Interviewer: The starting design is a nanobody with this sequence: QVQLVESGGGSVQAGGSLRLSCVASGDISRIFVVGWFRQAPGKEREGVAALLTRSGKTYYADSVKGRFTVSLDNAKNTVYLQMNSLKPEDTALYYCAARGYILDYDHLDPDYDYWGQGTQVTVSA

Its target is a DUF2325 domain-containing protein from Desulfurella, or possibly one domain of it: MCVLVVGGMDRLEDDYIKVANKMGIKLKVFTKRVTDFSSKIGEVDALIVFTNKVSHPAKNQVAKFSKKTNKPVFLCHSCGICSLKNALKELKDSIEPKR

In silico complex, binder last:
Amino acid sequence: MCVLVVGGMDRLEDDYIKVANKMGIKLKVFTKRVTDFSSKIGEVDALIVFTNKVSHPAKNQVAKFSKKTNKPVFLCHSCGICSLKNALKELKDSIEPKR
Amino acid sequence: QVQLVESGGGSVQAGGSLRLSCVASGDISRIFVVGWFRQAPGKEREGVAALLTRSGKTYYADSVKGRFTVSLDNAKNTVYLQMNSLKPEDTALYYCAARGYILDYDHLDPDYDYWGQGTQVTVSA
């Protein structure tokens, strides 16, 4: 499972990736700006956006994506490691089918 | 692309019960949250209950907690709102809504993508 993270703190980027790897999740993290957003969106299973720390253009791109796709988008109002962990748990429940 | 049709509204005396239904059709694979909202005359639309379609997790407004239950029947693509111990204050036009994203809080935020036309619930004293 691959997740695109938009926003967050630069200094936590490596920690974000490490936490996700322990959960079996590959992250692509863009803490400043997202280049080639359309291409990157096609490569992932889900999005996380840290709305408390994200550029307006990136937020607008994610808003458009969430209305046009069946891939889940999780909007977080805080950008710490605990917030990411909780979002990844919820995304796993939302992506993986329940029987 | 997604259509929502509510039913089950009506008039009932205080203390009574009603069950609302919301049938979803169209491109429903993109729906991750379903919610029930209500609007009384002269008031703003307010969130009543929400359900995460994949995990089954539910959320309720404090004013209805313990009295209302939201549930999902995936086989029928139908969301229910069981309303018990109804009060005159529950009188409102009730809407079903759906969206394709998840929030970490404020699960009753009215920023939803798809809405039904509403079904009236009237509770007399």

How does the nanobody sit?

Designer: It has no reliable placement on the target. Every structure and outcome here is a computed prediction, with nothing measured. Residues are numbered sequentially along each chain, without an antibody scheme.

Interviewer: What does S55E+D104E+D113L do to it?

Designer: Binder S55 lies in CDR2 and both aspartates in CDR3, with no contacts we can assign. The variant ranks worse. Its placement is also uncertain, so the structure offers no explanation.

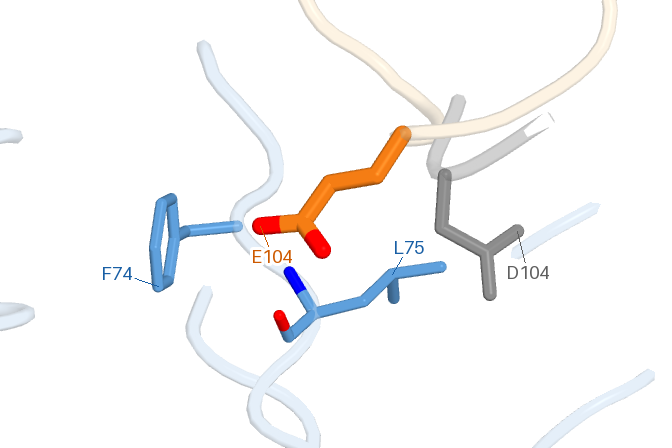
D104E near target F74 and L75, with the old binder laid onto the new pose, the old side chain gray, the new one orange and target residues blue. These views use one predicted model apiece and draw its polar contacts as dashes; only those that persist from model to model count as bonds in the text.

Interviewer: And L52R, in CDR2?

Designer: The leucine has no known partner. This mutation is predicted to be neutral, so the start remains the running best. The arginine forms a salt bridge with target E90, which apparently is not enough by itself.

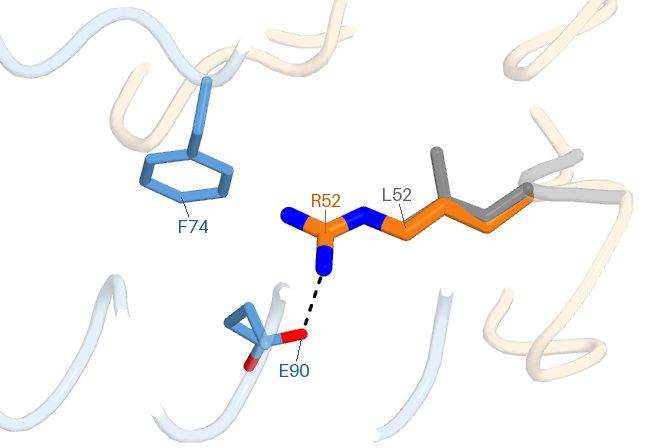
L52R beside target F74 and E90.

Interviewer: What about R30N+Y101I+Y105F?

Designer: These change CDR1 and CDR3, again without established contacts. The design ranks far better and becomes the running best. It now has a defined pose: binder N30 rests against target N70, while binder I101 touches target S66 and N70 and makes a backbone hydrogen bond with V73, in a target strand. Binder F105 meets target F74, A87 and E90. Less polar side chains may help CDR3 settle along that hydrophobic strand, though no single mutation can take the credit.

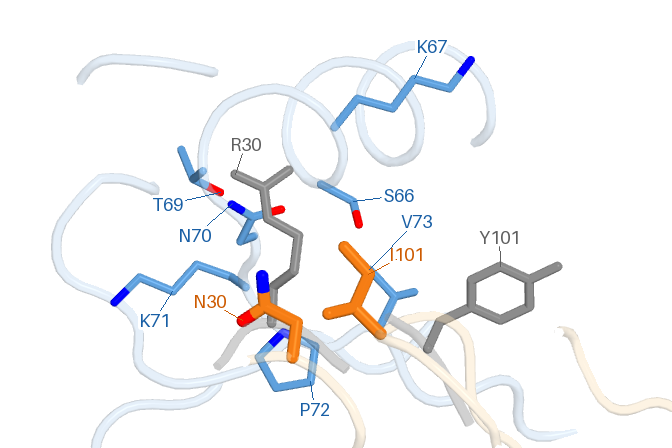
Y101I and R30N near target S66, N70 and V73.

Interviewer: From there, how does S55T+G56F+L103F fare?

Designer: Binder S55 hydrogen-bonds to the backbone of target D93, and G56 has no lasting contact. In CDR3, L103 pairs its backbone with target V73 and L75 and leans on F74. The combination ranks far worse. Those contacts survive, T55 and F103 reach target S94, and binder N30 gains a hydrogen bond to target N70, but binder K57 loses its salt bridge to target E90. F56 finds no partner. The added bulk may shift CDR2 unfavorably.

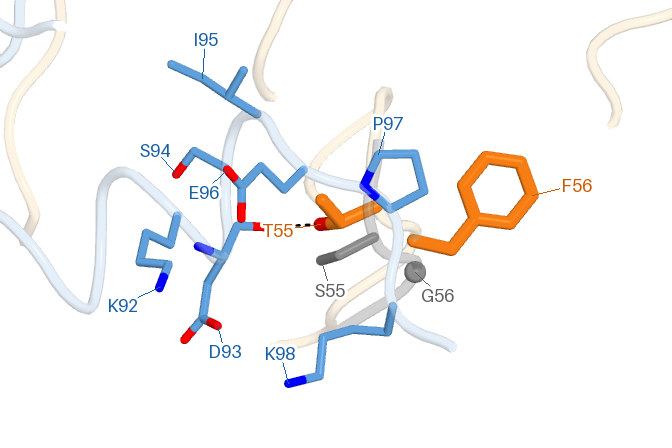
S55T and G56F near target D93, S94 and I95.

Interviewer: What happens with F32S+L103R+F105K?

Designer: In CDR1, F32 lies against target P72 and I95, while binder L103 and F105 share target F74. The set is predicted to be strongly deleterious, and no dependable pose remains. Putting polar and charged groups against these greasy surfaces is a plausible cause.

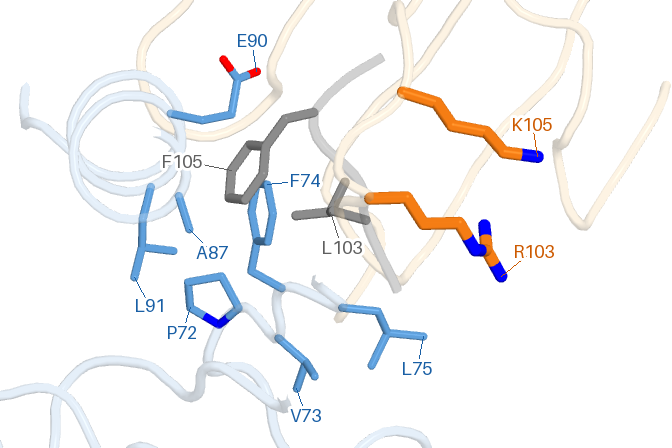
L103R and F105K near target F74, A87 and E90.

Interviewer: And H107K alone?

Designer: This CDR3 histidine only grazes target E90. The lysine variant ranks far worse and cannot be placed with confidence. So light a contact does not explain the drop, but a nearby acid is evidently no guarantee that a positive charge helps.

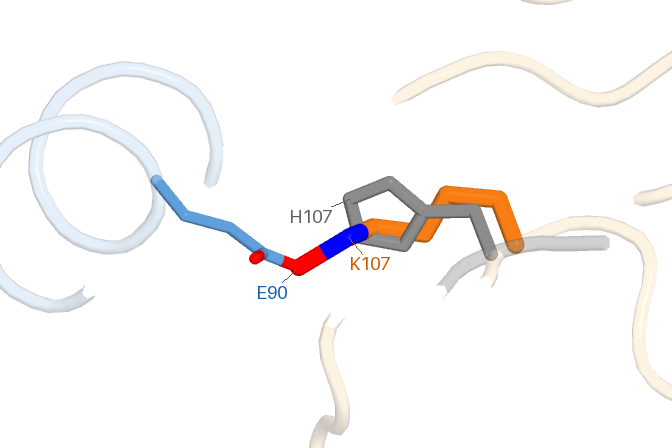
H107K beside target E90.

Interviewer: Where does Y59G+L103V+D104T land?

Designer: Y59, in CDR2, hydrogen-bonds to target E90. Binder L103 pairs with the target strand, and D104 brushes target L75. This step ranks far worse, leaving the pose unresolved. Glycine cannot supply the tyrosine's hydrogen bond, and valine may be too short to cover target F74, but their effects cannot be separated.

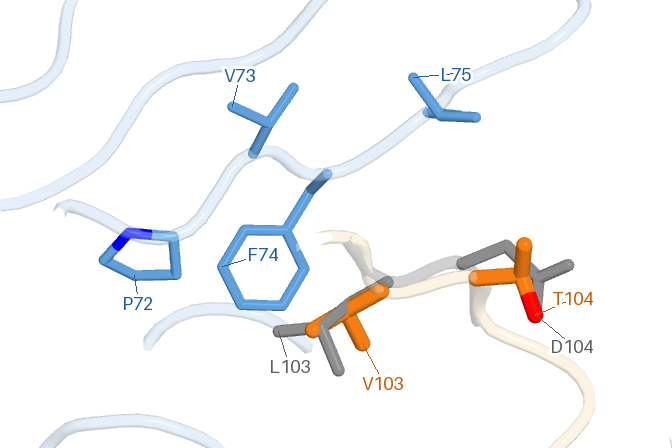
L103V and D104T along target V73, F74 and L75.

Interviewer: How about N30F+K57S+F105L?

Designer: Binder N30 touches target N70, K57 in CDR2 forms salt bridges with target E90 and D93, and binder F105 sits between the target's strand and helix. The prediction is strongly deleterious, with no clear placement. Losing the positive charge or the aromatic ring at 105 could be responsible, as could crowding at 30.

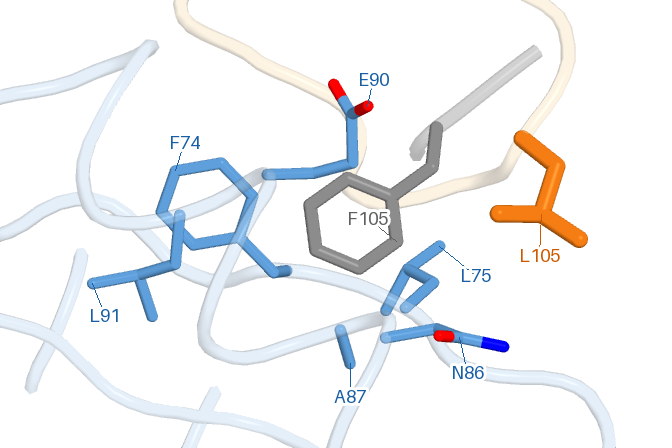
F105L near target F74, A87 and E90, with the variant laid onto the earlier design's pose.

Interviewer: What comes of I101W+L103V+D104I?

Designer: Binder I101 contacts target S66, N70 and V73, while L103 and D104 continue along the target strand to L75. Together the mutations rank far worse, and the pose becomes uncertain. Tryptophan may be too large for its site, or the reshaped loop may no longer pair with the strand.

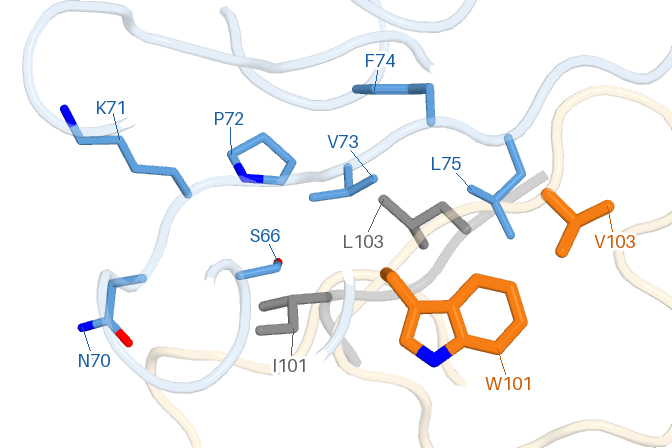
I101W and L103V near target N70, V73 and F74.

Interviewer: What does S55R do?

Designer: The serine sits against target D93 and bonds to its backbone. Arginine ranks worse. It makes salt bridges with target D93 and E96 but gives up the backbone hydrogen bond. Charge pairs on a long, flexible side chain may be poor compensation for that close fit.

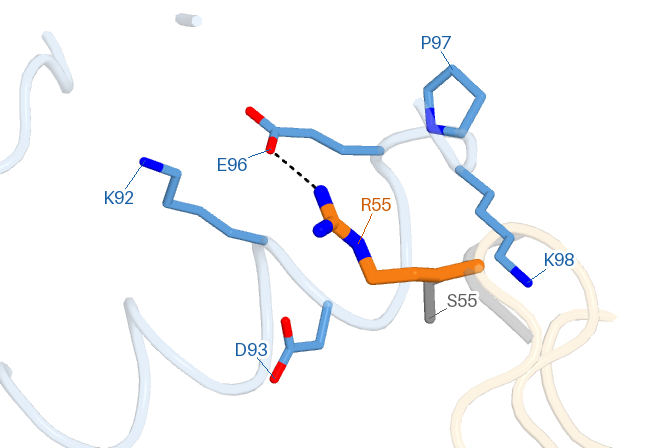
S55R beside target D93 and E96.

Interviewer: And L103F by itself?

Designer: The leucine covers target F74, with backbone bonds to V73 and L75 on either side. The mutation is predicted to be deleterious. Phenylalanine keeps all of this and reaches target S94, and binder D104 settles against target L75. The contacts do not account for the result, though the ring may fit with some strain.

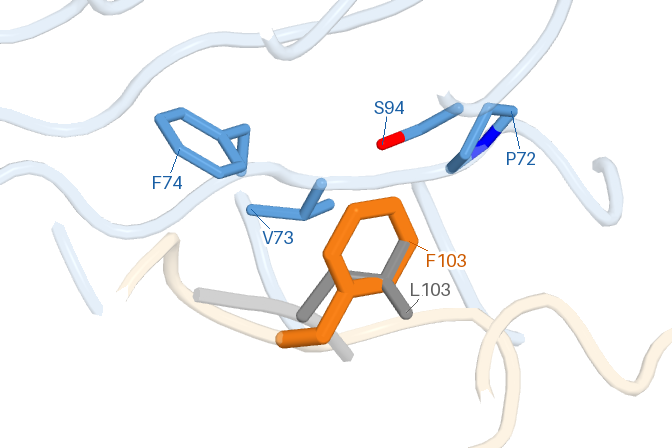
L103F near target F74 and S94.

Interviewer: How does R54V+G56N+I102L compare?

Designer: In CDR2, R54 lies along target S94 and I95, while G56 has no steady partner. In CDR3, I102 touches target V73 and L75. The variant ranks far worse and has no trustworthy pose. Valine lacks arginine's reach, and leucine favors strand geometry less than isoleucine does, so either might contribute.

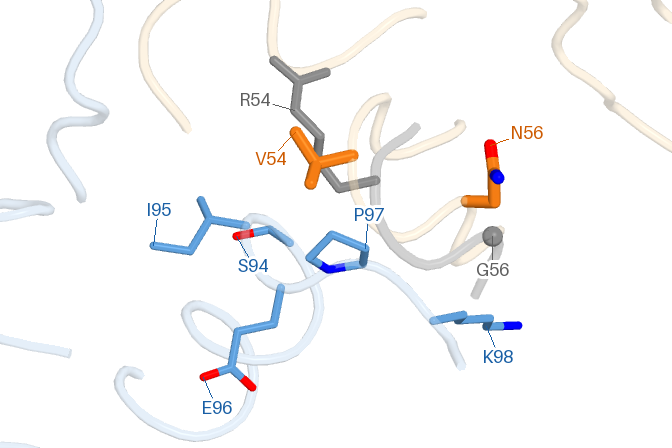
R54V and G56N near target S94, I95 and E96.

Interviewer: What about S55L?

Designer: This replaces the serine bonded to the backbone of target D93. It ranks far worse, and the placement is no longer reliable. Leucine adds bulk and has no hydroxyl, which suggests that this spot suits a small hydrogen-bonding side chain.

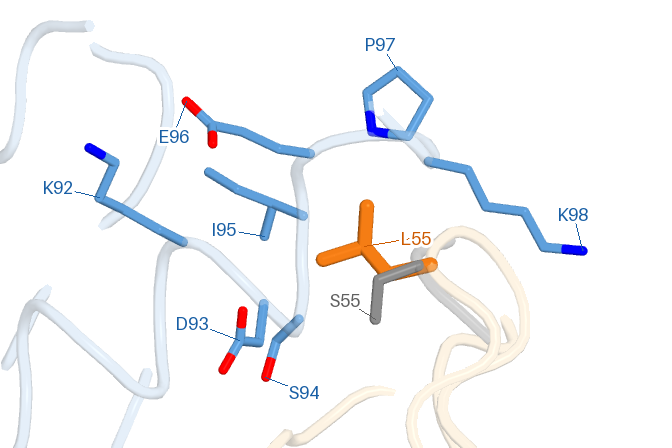
S55L near target D93 and S94, with the variant laid onto the earlier design's pose.

Interviewer: And F32Y+D104T+D109N?

Designer: Binder F32 rests on target P72 and I95, D104 skims target L75, and D109 in CDR3 has no stable contact. This set is predicted to be beneficial and is carried forward as the running best. The new residues have the same contacts as the old, so the reason is unclear. Removing two negative charges might ease the approach to the target's acidic helix, and tyrosine preserves the ring, but none of the three is isolated.

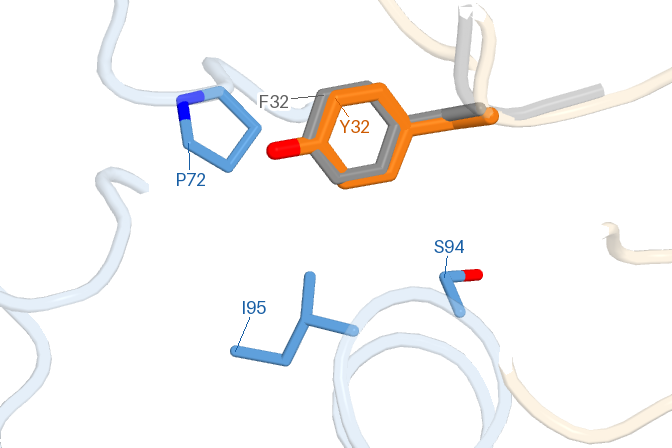
F32Y beside target P72 and I95.

Interviewer: On that background, what does N30T+L52E+Y59R do?

Designer: Binder N30, L52 and Y59 contact target N70, D93 and E90, respectively. The result ranks far worse. T30 hardly reaches target N70, R59 has no steady contact, and binder K57 stops resting against target D93. Binder E52 gains a hydrogen bond to target S94 but brings its negative charge close to target E90. Repulsion and the lost tyrosine bond probably both matter.

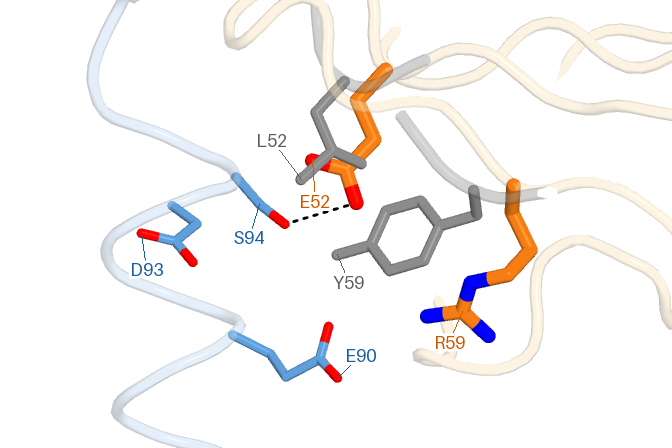
L52E and Y59R near target E90, D93 and S94.

Interviewer: How does L103F fare in this running best?

Designer: The leucine still lies on target F74 and pairs with the strand. Phenylalanine again ranks worse, despite keeping the backbone bonds and reaching target S94, with binder N30 gaining a hydrogen bond to target N70. Agreement across both backgrounds suggests that leucine's shape fits better.

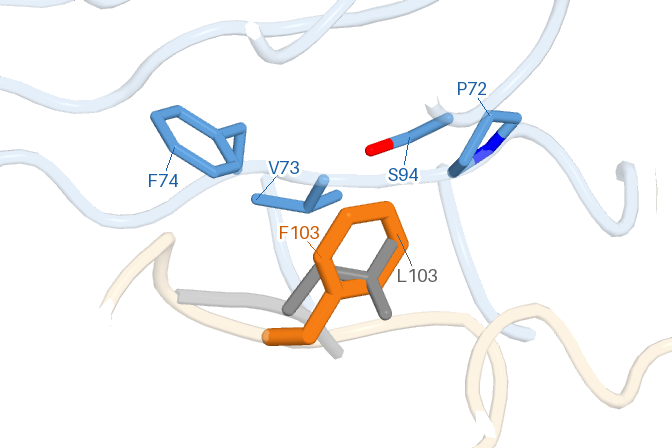
L103F beside target V73, F74 and S94.

Interviewer: What happens with L52F+I101L+L103K?

Designer: Binder L52 touches target D93, I101 sits by target S66 and N70, and L103 covers target F74. The combination is predicted to be strongly deleterious, with no settled pose. Lysine at a hydrophobic contact is a reasonable suspect, although this step cannot single it out.

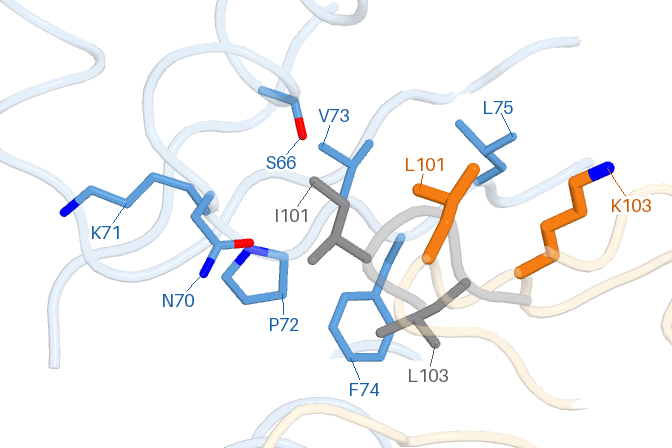
I101L and L103K near target N70, P72 and F74.

Interviewer: And I101L alone?

Designer: The isoleucine touches target S66 and N70, with a backbone bond to V73. Leucine ranks better and becomes the running best. It keeps that bond and the N70 contact while trading target S66 for P72, and binder N30 gains a hydrogen bond to target N70. Its different branching may suit the nonpolar proline ring. This also points to L52F, L103K or their combination as the trouble in the previous step.

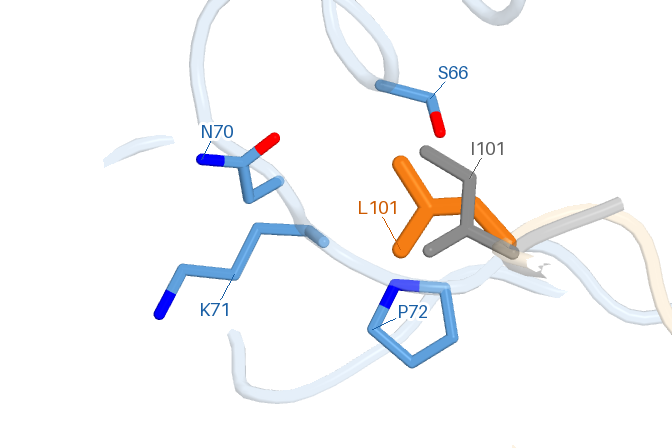
I101L near target S66, N70 and P72.

Interviewer: Which design is best overall?

Designer: The one carrying R30N+F32Y+Y101L+D104T+Y105F+D109N. It ranks far better than the start and has a confident predicted interface. Its sequence is: QVQLVESGGGSVQAGGSLRLSCVASGDISNIYVVGWFRQAPGKEREGVAALLTRSGKTYYADSVKGRFTVSLDNAKNTVYLQMNSLKPEDTALYYCAARGLILTFDHLNPDYDYWGQGTQVTVSA

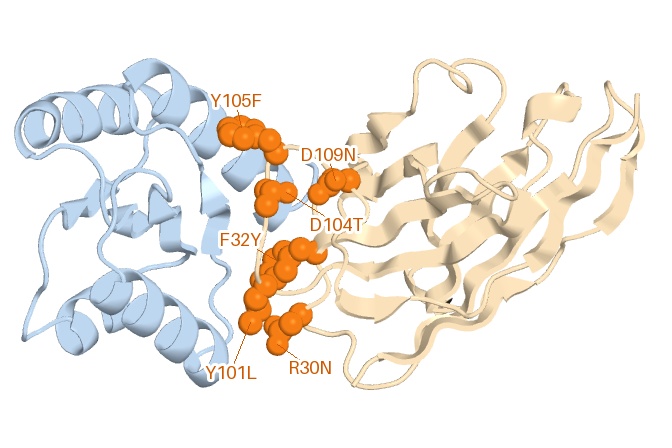
The whole final complex, with the target pale blue, the binder pale orange and side chains that differ from the start as orange spheres.

Interviewer: What does this target want from a binder?

Designer: The predictions favor a hydrophobic CDR3 whose backbone pairs with target V73 and L75. That means leucine at binder 101 and 103, with I102 between them, and F105 lying against target F74, C76, N86, A87 and E90. In CDR1, N30 hydrogen-bonds to target N70, and an aromatic ring at 32 covers target P72 and I95.

Along the target's acidic helix, they favor well-placed polar groups: a small S55 and a positive K57 for target D93, and Y59 and H107 hydrogen-bonding to target E90. Binder L52 and R54 add packing nearby. Several of these positions change only in combination, so their individual preferences are tentative.

The predictions argue against long side chains at binder 55, phenylalanine at 103 and lysine at 107, and less directly against charges at 103 or 105 and an acid at 52. Side chains that fit their sites tend to rank better than larger ones that merely add contacts.